# Mutating a nanobody against an Erythrobacter DUF4402 protein

The target was a DUF4402 domain-containing protein from Erythrobacter, possibly a single domain of it: MLAPPALARDGTSASATGSASAAIVQPITVRALEDLLFGTLAIGTDASGSITVDPASGSVAFLGALRSVCGAGGCLAHPAVFGVTGEAGRRYRIDAPASAIANPVEGAGPALSVVDIQISVSSLPGNATIGLLDSNGEDRFRLGGTLQVPAGSPAGFYRADVEVVVTYD

The starting nanobody: EVQLVESGGGLVQPGGSLRLSCAASGYTVSTSGSGWYRQAPGKGREFVAAILVNGDTDYADSVKGRFTISRDNSKNTVYLQMNSLRAEDTAVYYCAAVVRLRGVQLYWGQGTQVTVSS

Co-folded model of the target and the binder:
Amino acid sequence: MLAPPALARDGTSASATGSASAAIVQPITVRALEDLLFGTLAIGTDASGSITVDPASGSVAFLGALRSVCGAGGCLAHPAVFGVTGEAGRRYRIDAPASAIANPVEGAGPALSVVDIQISVSSLPGNATIGLLDSNGEDRFRLGGTLQVPAGSPAGFYRADVEVVVTYD
Amino acid sequence: EVQLVESGGGLVQPGGSLRLSCAASGYTVSTSGSGWYRQAPGKGREFVAAILVNGDTDYADSVKGRFTISRDNSKNTVYLQMNSLRAEDTAVYYCAAVVRLRGVQLYWGQGTQVTVSS
Repeated sequence: MLAPPALARDGTSASATGSASAAIVQPITVRALEDLLFGTLAIGTDASGSITVDPASGSVAFLGALRSVCGAGGCLAHPAVFGVTGEAGRRYRIDAPASAIANPVEGAGPALSVVDIQISVSSLPGNATIGLLDSNGEDRFRLGGTLQVPAGSPAGFYRADVEVVVTYD
Repeated sequence: EVQLVESGGGLVQPGGSLRLSCAASGYTVSTSGSGWYRQAPGKGREFVAAILVNGDTDYADSVKGRFTISRDNSKNTVYLQMNSLRAEDTAVYYCAAVVRLRGVQLYWGQGTQVTVSS
């Protein structure tokens, strides 16, 4: 037996047999929950250095003459945190840049480089590019990197915006 | 496992030169910042020189113009060329690197002795 045909738009009678199907999936989204922060840093005028923030552990390491200044809020280096929502049980891919630019929050001084950007995914420890949405359709990943501070860099607070993209795998 | 092995230390007269080498294994020097530090007897460890991932270098004021840090990525090795050596340069010299494994950490070599003496 043939299926009933579709009706014409203007209301005149027409018949056809066919199949239509659709799948409705929950769209995947990503939100920044916490920024990548390198904290308040001290450096001499002729000194340079770097600070590395590990995405998984949040541990921090310094090279060169750069030092953390501990005071009211001054030791607040931590990785960025992103939240992902989508279809429960689905895998997804994370695309992040390898580097970023950190601009001074005030003024128009020179930018600093954030290099060696790294990702740690909460749902799949040890994976840097694939996550798995849980039974509530949620996951998180963290982002770390290395801020390079050349000699002569102006004192100040620096912020990097890192754009990440997630897609269903 | 991360290992940093220094070599090239020794006894040298004032005004002389030495080249220290730091052979790295367990990571790639081109993707890590590296540095040299030194410790004289009875003193704290002090920064000498660094080479950042992007190749930029930095030096303590006391060694600028006399010391040069470099790396050879094909040999996975970091160098410190020390010229115009002075008695106050006498110390144990340590290679260091910022490496990511289970977290990020500054790793140290065992050190090589440099002695500047008449």

The site spanned target strand residues G49 to D54 and S59 to L63, plus V115, Q118, Q148 and neighbouring loops. It mixed small polar side chains with hydrophobic ones. Numbering runs sequentially along each chain, without an antibody scheme, and residues are the nanobody's unless labelled as the target's. All structures and outcomes here were computed, so experiments might show something different.

## Step 1: T31Y/I51W

T31 in CDR1 grazed target D116, and I51 in CDR2 grazed target L63. The modelled interface deteriorated sharply, leaving no reliable pose. Either aromatic replacement may have been too bulky.

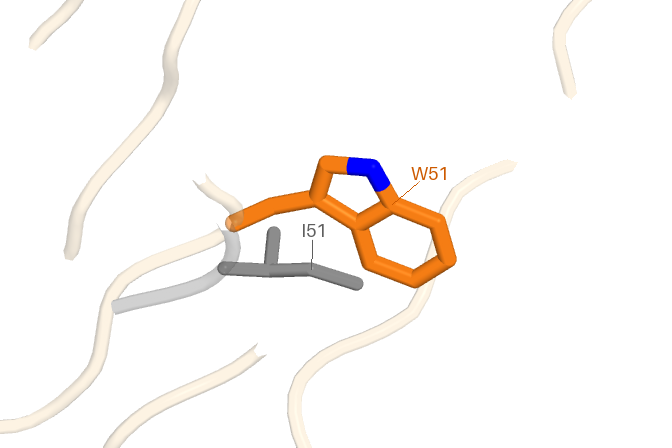
I51W, with no target residue near enough to draw; close-ups show old side chains gray, new ones orange and target residues blue. Dashes in these pictures mark polar contacts in a single prediction; the description keeps to bonds found in a majority of the models.

## Step 2: T31Y/V104T

T31 lay near target D116, while V104 in CDR3 nestled against target T52, D54, S59, V60 and A61, its backbone hydrogen-bonding to that serine. The pair was predicted to impair binding severely, and no trustworthy pose emerged. Threonine preserves valine's shape, so burying its hydroxyl may have been costly, though T31Y could also explain the loss.

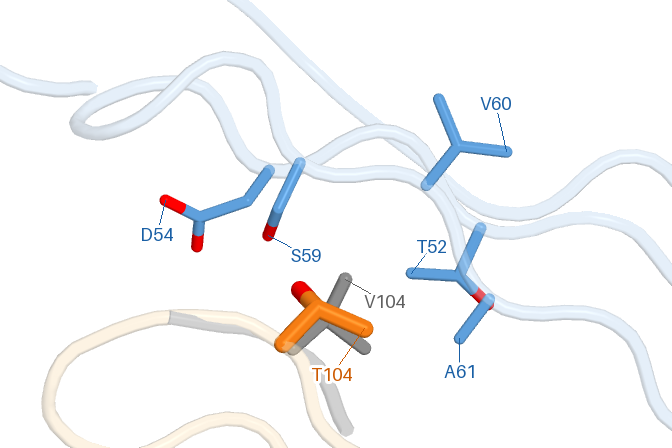
V104T beside target T52, D54, S59, V60 and A61.

## Step 3: L52T/Q105Y

L52 in CDR2 lightly touched target G49, S50, L63 and Q148, and Q105 in CDR3 brushed target A61. The variant was far inferior by the score. It could not be placed confidently, so contacts offered no explanation.

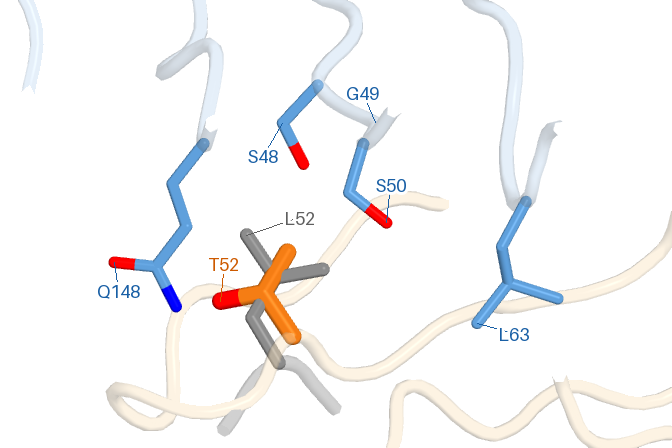
L52T beside target S48, G49, S50, L63 and Q148.

## Step 4: V53S/V104I

V53 in CDR2 just reached target Q148, while V104 filled the patch around target V60. Predicted binding was greatly impaired, with no dependable pose. Isoleucine may have overfilled that patch, but its effect was not isolated.

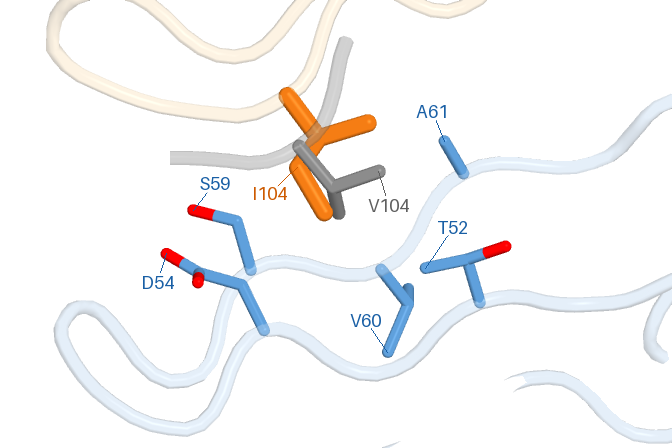
V104I against target T52, D54, S59, V60 and A61.

## Step 5: L52Y/Y59N

L52 skimmed target G49, S50, L63 and Q148, whereas Y59 in CDR2 had no steady partner. The modelled interface improved, and this became the parent sequence.

Y52 hydrogen-bonded to target S48 and rested on target G49, S50 and L63. N59 only grazed target D46, and D58 lost its packing against target A47. Tyrosine plausibly suited this spot because its ring can cover exposed glycine backbone while its hydroxyl reaches a polar partner, although Y59N may also have contributed.

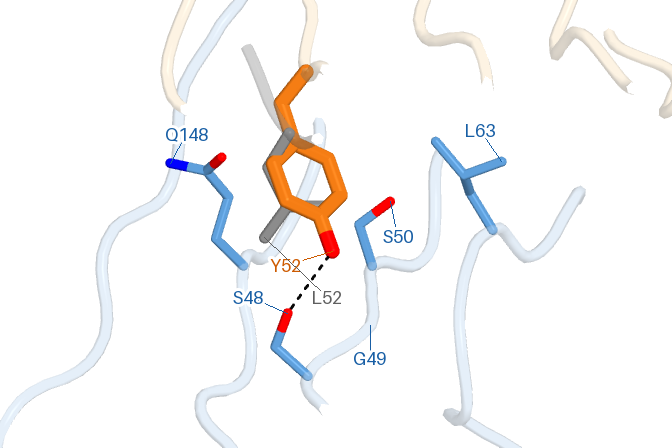
L52Y beside target S48, G49, S50, L63 and Q148.

## Step 6: V53L/V104T

In the new parent sequence, V53 leaned on target D116 and V104 still occupied its patch. The mutations were predicted to impair binding heavily, and the pose was uncertain. A second loss involving V104T suggested a need for a nonpolar side chain, without proving it.

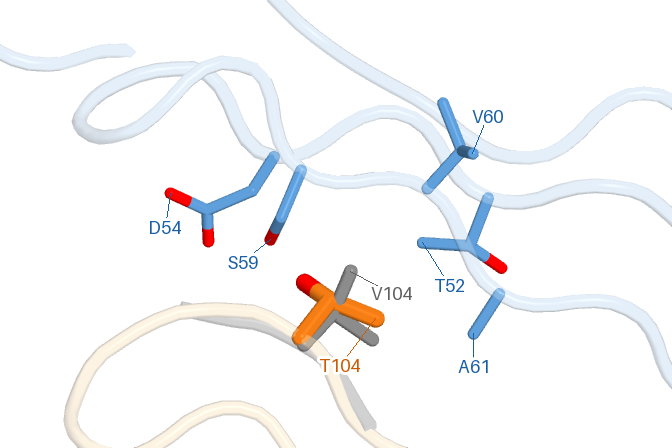
V104T among target T52, D54, S59, V60 and A61.

## Step 7: V53P/L106M

V53 contacted target D116, and L106 in CDR3 skirted target A61, F62 and L63. By the score, the result was much inferior. P53 had no lasting contact, and M106 only brushed target F62 and L63. Proline may have distorted CDR2.

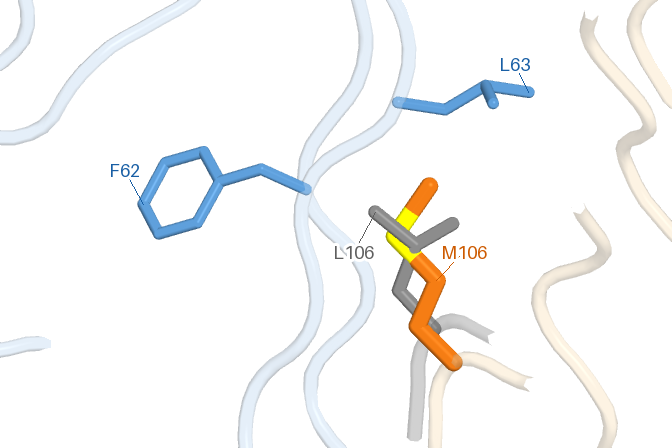
L106M near target F62 and L63.

## Step 8: S34Q/V104M

S34 in CDR1 lightly met target L63, while V104 sat against the patch around target V60. The modelled interface deteriorated badly. No credible pose remained, perhaps because longer side chains crowded closely fitting surfaces.

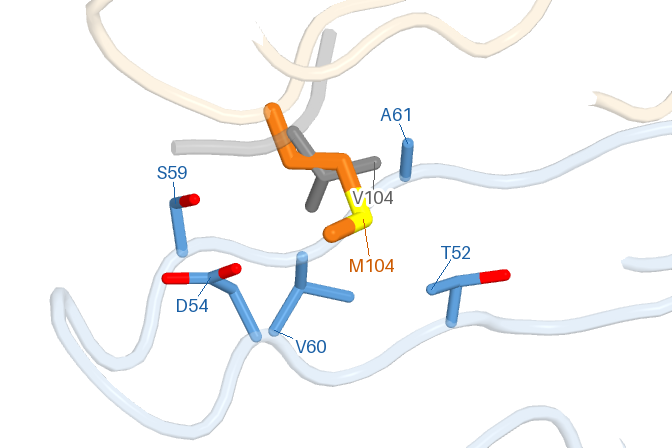
V104M overlaid on the parent's pose, with target T52, D54, S59, V60 and A61.

## Step 9: Y52L/N54R

Y52 engaged target S48, G49, S50 and L63, and N54 in CDR2 grazed target V115 and Q148. This variant was far inferior by the score. L52 packed against target Q148 and R54 against target V115, apparently poor substitutes for the tyrosine's ring and hydrogen bond.

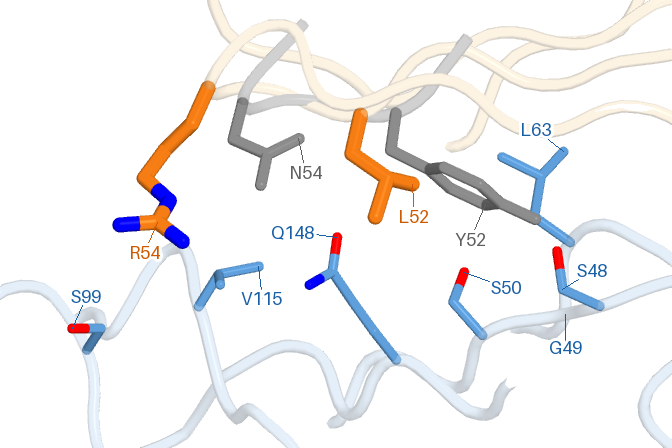
Y52L/N54R with target S48, G49, S50, L63, V115 and Q148.

## Step 10: D56S/R102S

D56 in CDR2 brushed target Q148, while R102 in CDR3 had no consistent contact. The pair was predicted to improve binding and was carried forward.

S56 still brushed target Q148, and S102 lightly touched target D54 and S57. Elsewhere, Y52 gained a hydrogen bond to the target G49 backbone, and N54 gained one to target Q148. The benefit may have been indirect, with smaller, neutral residues letting the loops settle.

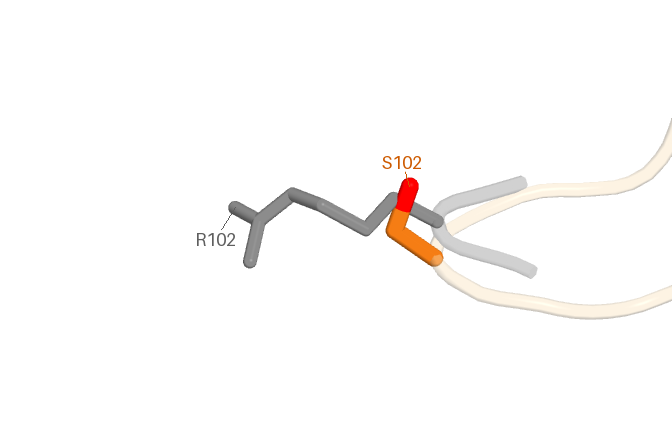
R102S, with no target residue close enough to show.

## Step 11: S56Y/L101G

S56 sat lightly against target Q148, and L101 in CDR3 lacked a stable partner. The modelled interface deteriorated. Neither new residue held a target contact, and glycine may have loosened CDR3.

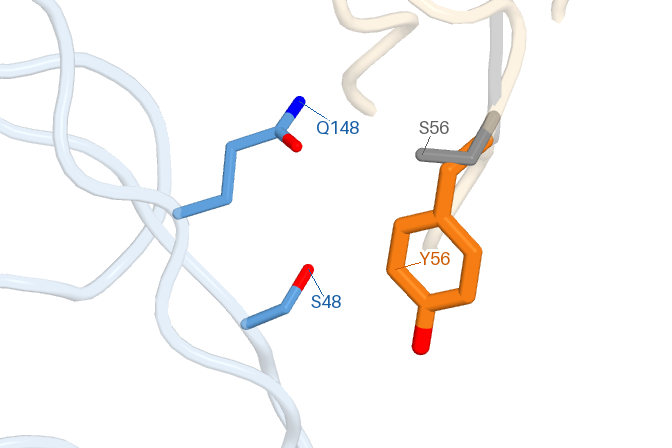
S56Y near target S48 and Q148.

## Step 12: S56Y/G103Q

S56 grazed target Q148, while G103 in CDR3 skimmed target D54, S57 and S59. The result was inferior by the score. Y56 only brushed target Q148, Q103 kept faint contact with target S57 and S59, and R100 lost its packing against target P55. Adding a side chain at 103 possibly shifted CDR3.

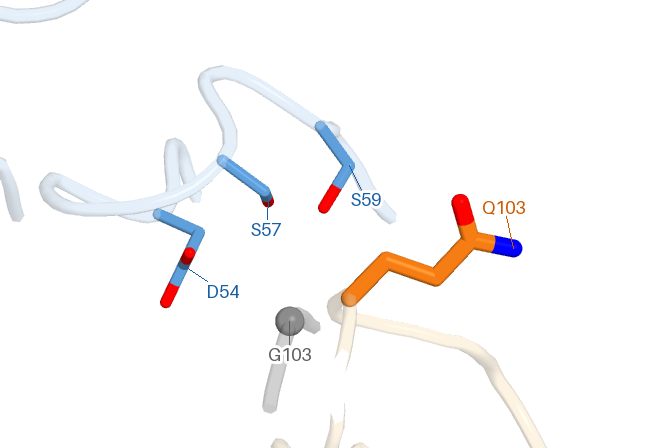
G103Q beside target D54, S57 and S59.

## Step 13: N54R/N59S

N54 hydrogen-bonded to and packed against target Q148, and N59 grazed target D46 and A47. Predicted binding was severely impaired, and the pose became unreliable. Both variants containing N54R had now fared badly, suggesting that arginine fitted poorly there.

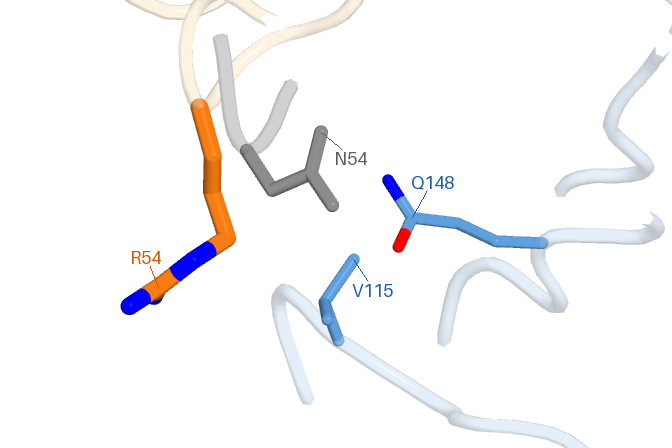
N54R near target V115 and Q148.

## Step 14: V53N/G103Y

V53 lightly touched target V115, D116 and Q148, as G103 did target D54, S57 and S59. The modelled interface deteriorated, even though N53 hydrogen-bonded to target D116 and Y103 lay against target S59. These added contacts did not explain the loss.

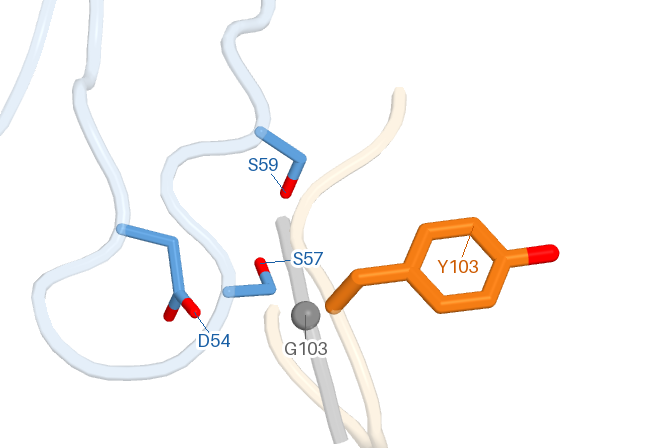
G103Y beside target D54, S57 and S59.

## Step 15: S56Y/D58G

S56 just reached target Q148, while D58 in CDR2 packed against target S48 and hydrogen-bonded to its side chain and backbone. The variant was superior by the score and became the parent sequence.

Y56 now lay against target P150 and hydrogen-bonded to the target A151 backbone. G58 only grazed target S48, F47 lost its packing with target A47, and N54 lost its hydrogen bond to target Q148. Aromatic rings pack well against proline, yet Y56 had missed this contact in steps 11 and 12. Removing the D58 side chain may have allowed the ring to get there.

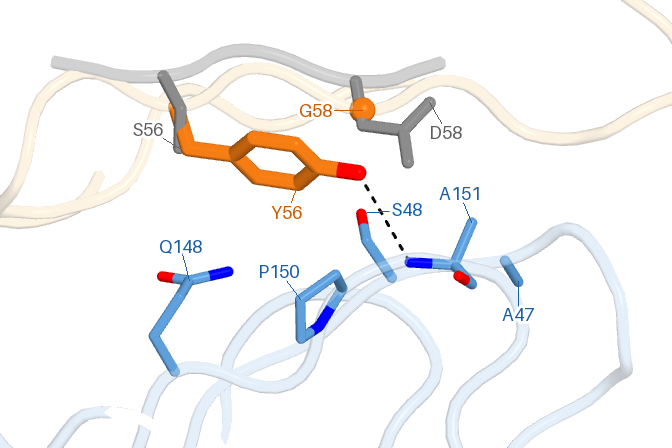
S56Y/D58G with target A47, S48, Q148, P150 and A151.

## Step 16: G33T/I51R

G33 in CDR1 and I51 both made marginal contact with target L63. The mutations were predicted to impair binding drastically, and no convincing pose resulted. Position 51 usually faces a nanobody's core, where arginine could disrupt packing.

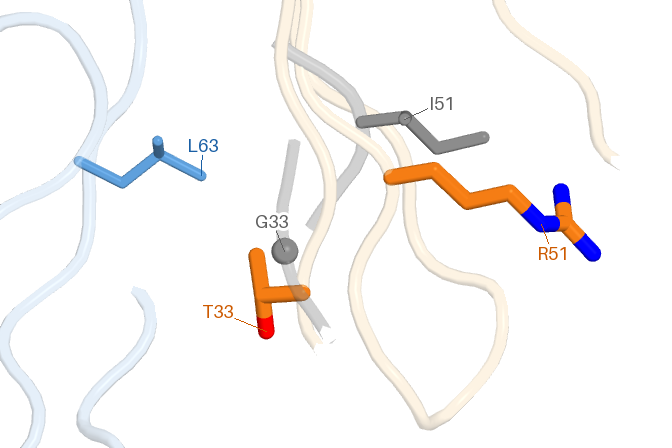
G33T/I51R near target L63.

## Step 17: G35R/A50V

G35 in CDR1 brushed target L63, and A50 in CDR2 pressed against it. The modelled interface deteriorated greatly, without a reliable pose. The larger residues probably took up space that the leucine needed.

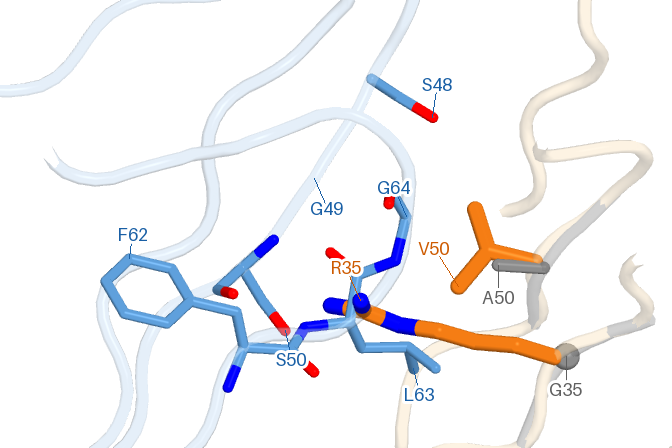
G35R/A50V overlaid on the parent's pose, with target S48 to S50 and F62 to G64.

## Step 18: Y56N/G103R

Y56 engaged target P150 and A151, while G103 skimmed target D54, S57 and S59. By the score, the variant was inferior. N56 had no steady contact, although R103 packed against target S59, F47 against target A47 and R100 against target D54. Losing the tyrosine, the flexible glycine or both apparently outweighed those gains.

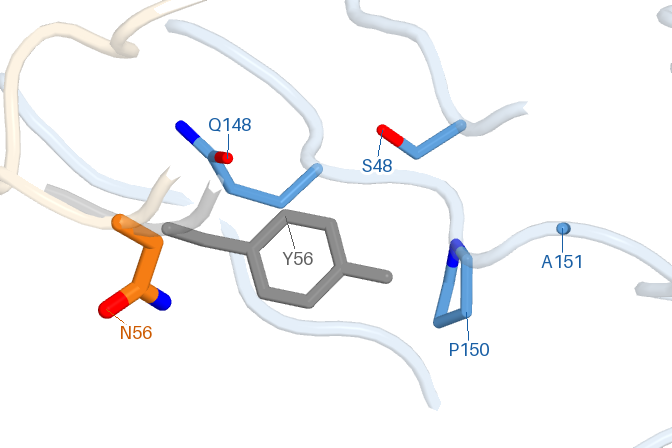
Y56N near target S48, Q148, P150 and A151.

## The resulting design: L52Y/D56Y/D58G/Y59N/R102S

The best design came from step 15 and was far superior to the start by the score, with a confidently predicted interface: EVQLVESGGGLVQPGGSLRLSCAASGYTVSTSGSGWYRQAPGKGREFVAAIYVNGYTGNADSVKGRFTISRDNSKNTVYLQMNSLRAEDTAVYYCAAVVRLSGVQLYWGQGTQVTVSS

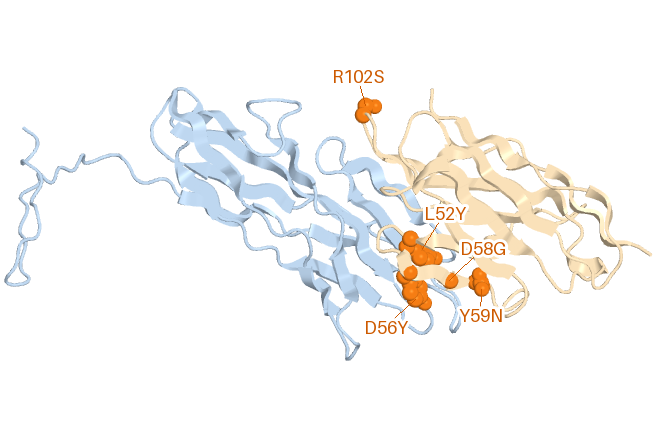
The whole complex, with the target pale blue, the nanobody pale orange and side chains differing from the start as orange spheres.

## What this target wanted

The predictions favored two CDR2 tyrosines that combined packing with hydrogen bonds: Y52 over target S48 to S50 and L63, and Y56 at target P150 and A151, the latter alongside G58. Compact, nonpolar V104 anchored CDR3 around target V60. Framework Y37 and F47 held target G64, V53 and N54 met target V115 and Q148 respectively, and R100 formed a salt bridge with target D116.

They also favored keeping residues 33 to 35 and 50 small around target L63, and retaining G103. Variants that replaced V53 or V104, enlarged I51 or carried N54R all fared worse. Because mutations came in pairs, these single-position preferences remain inferences.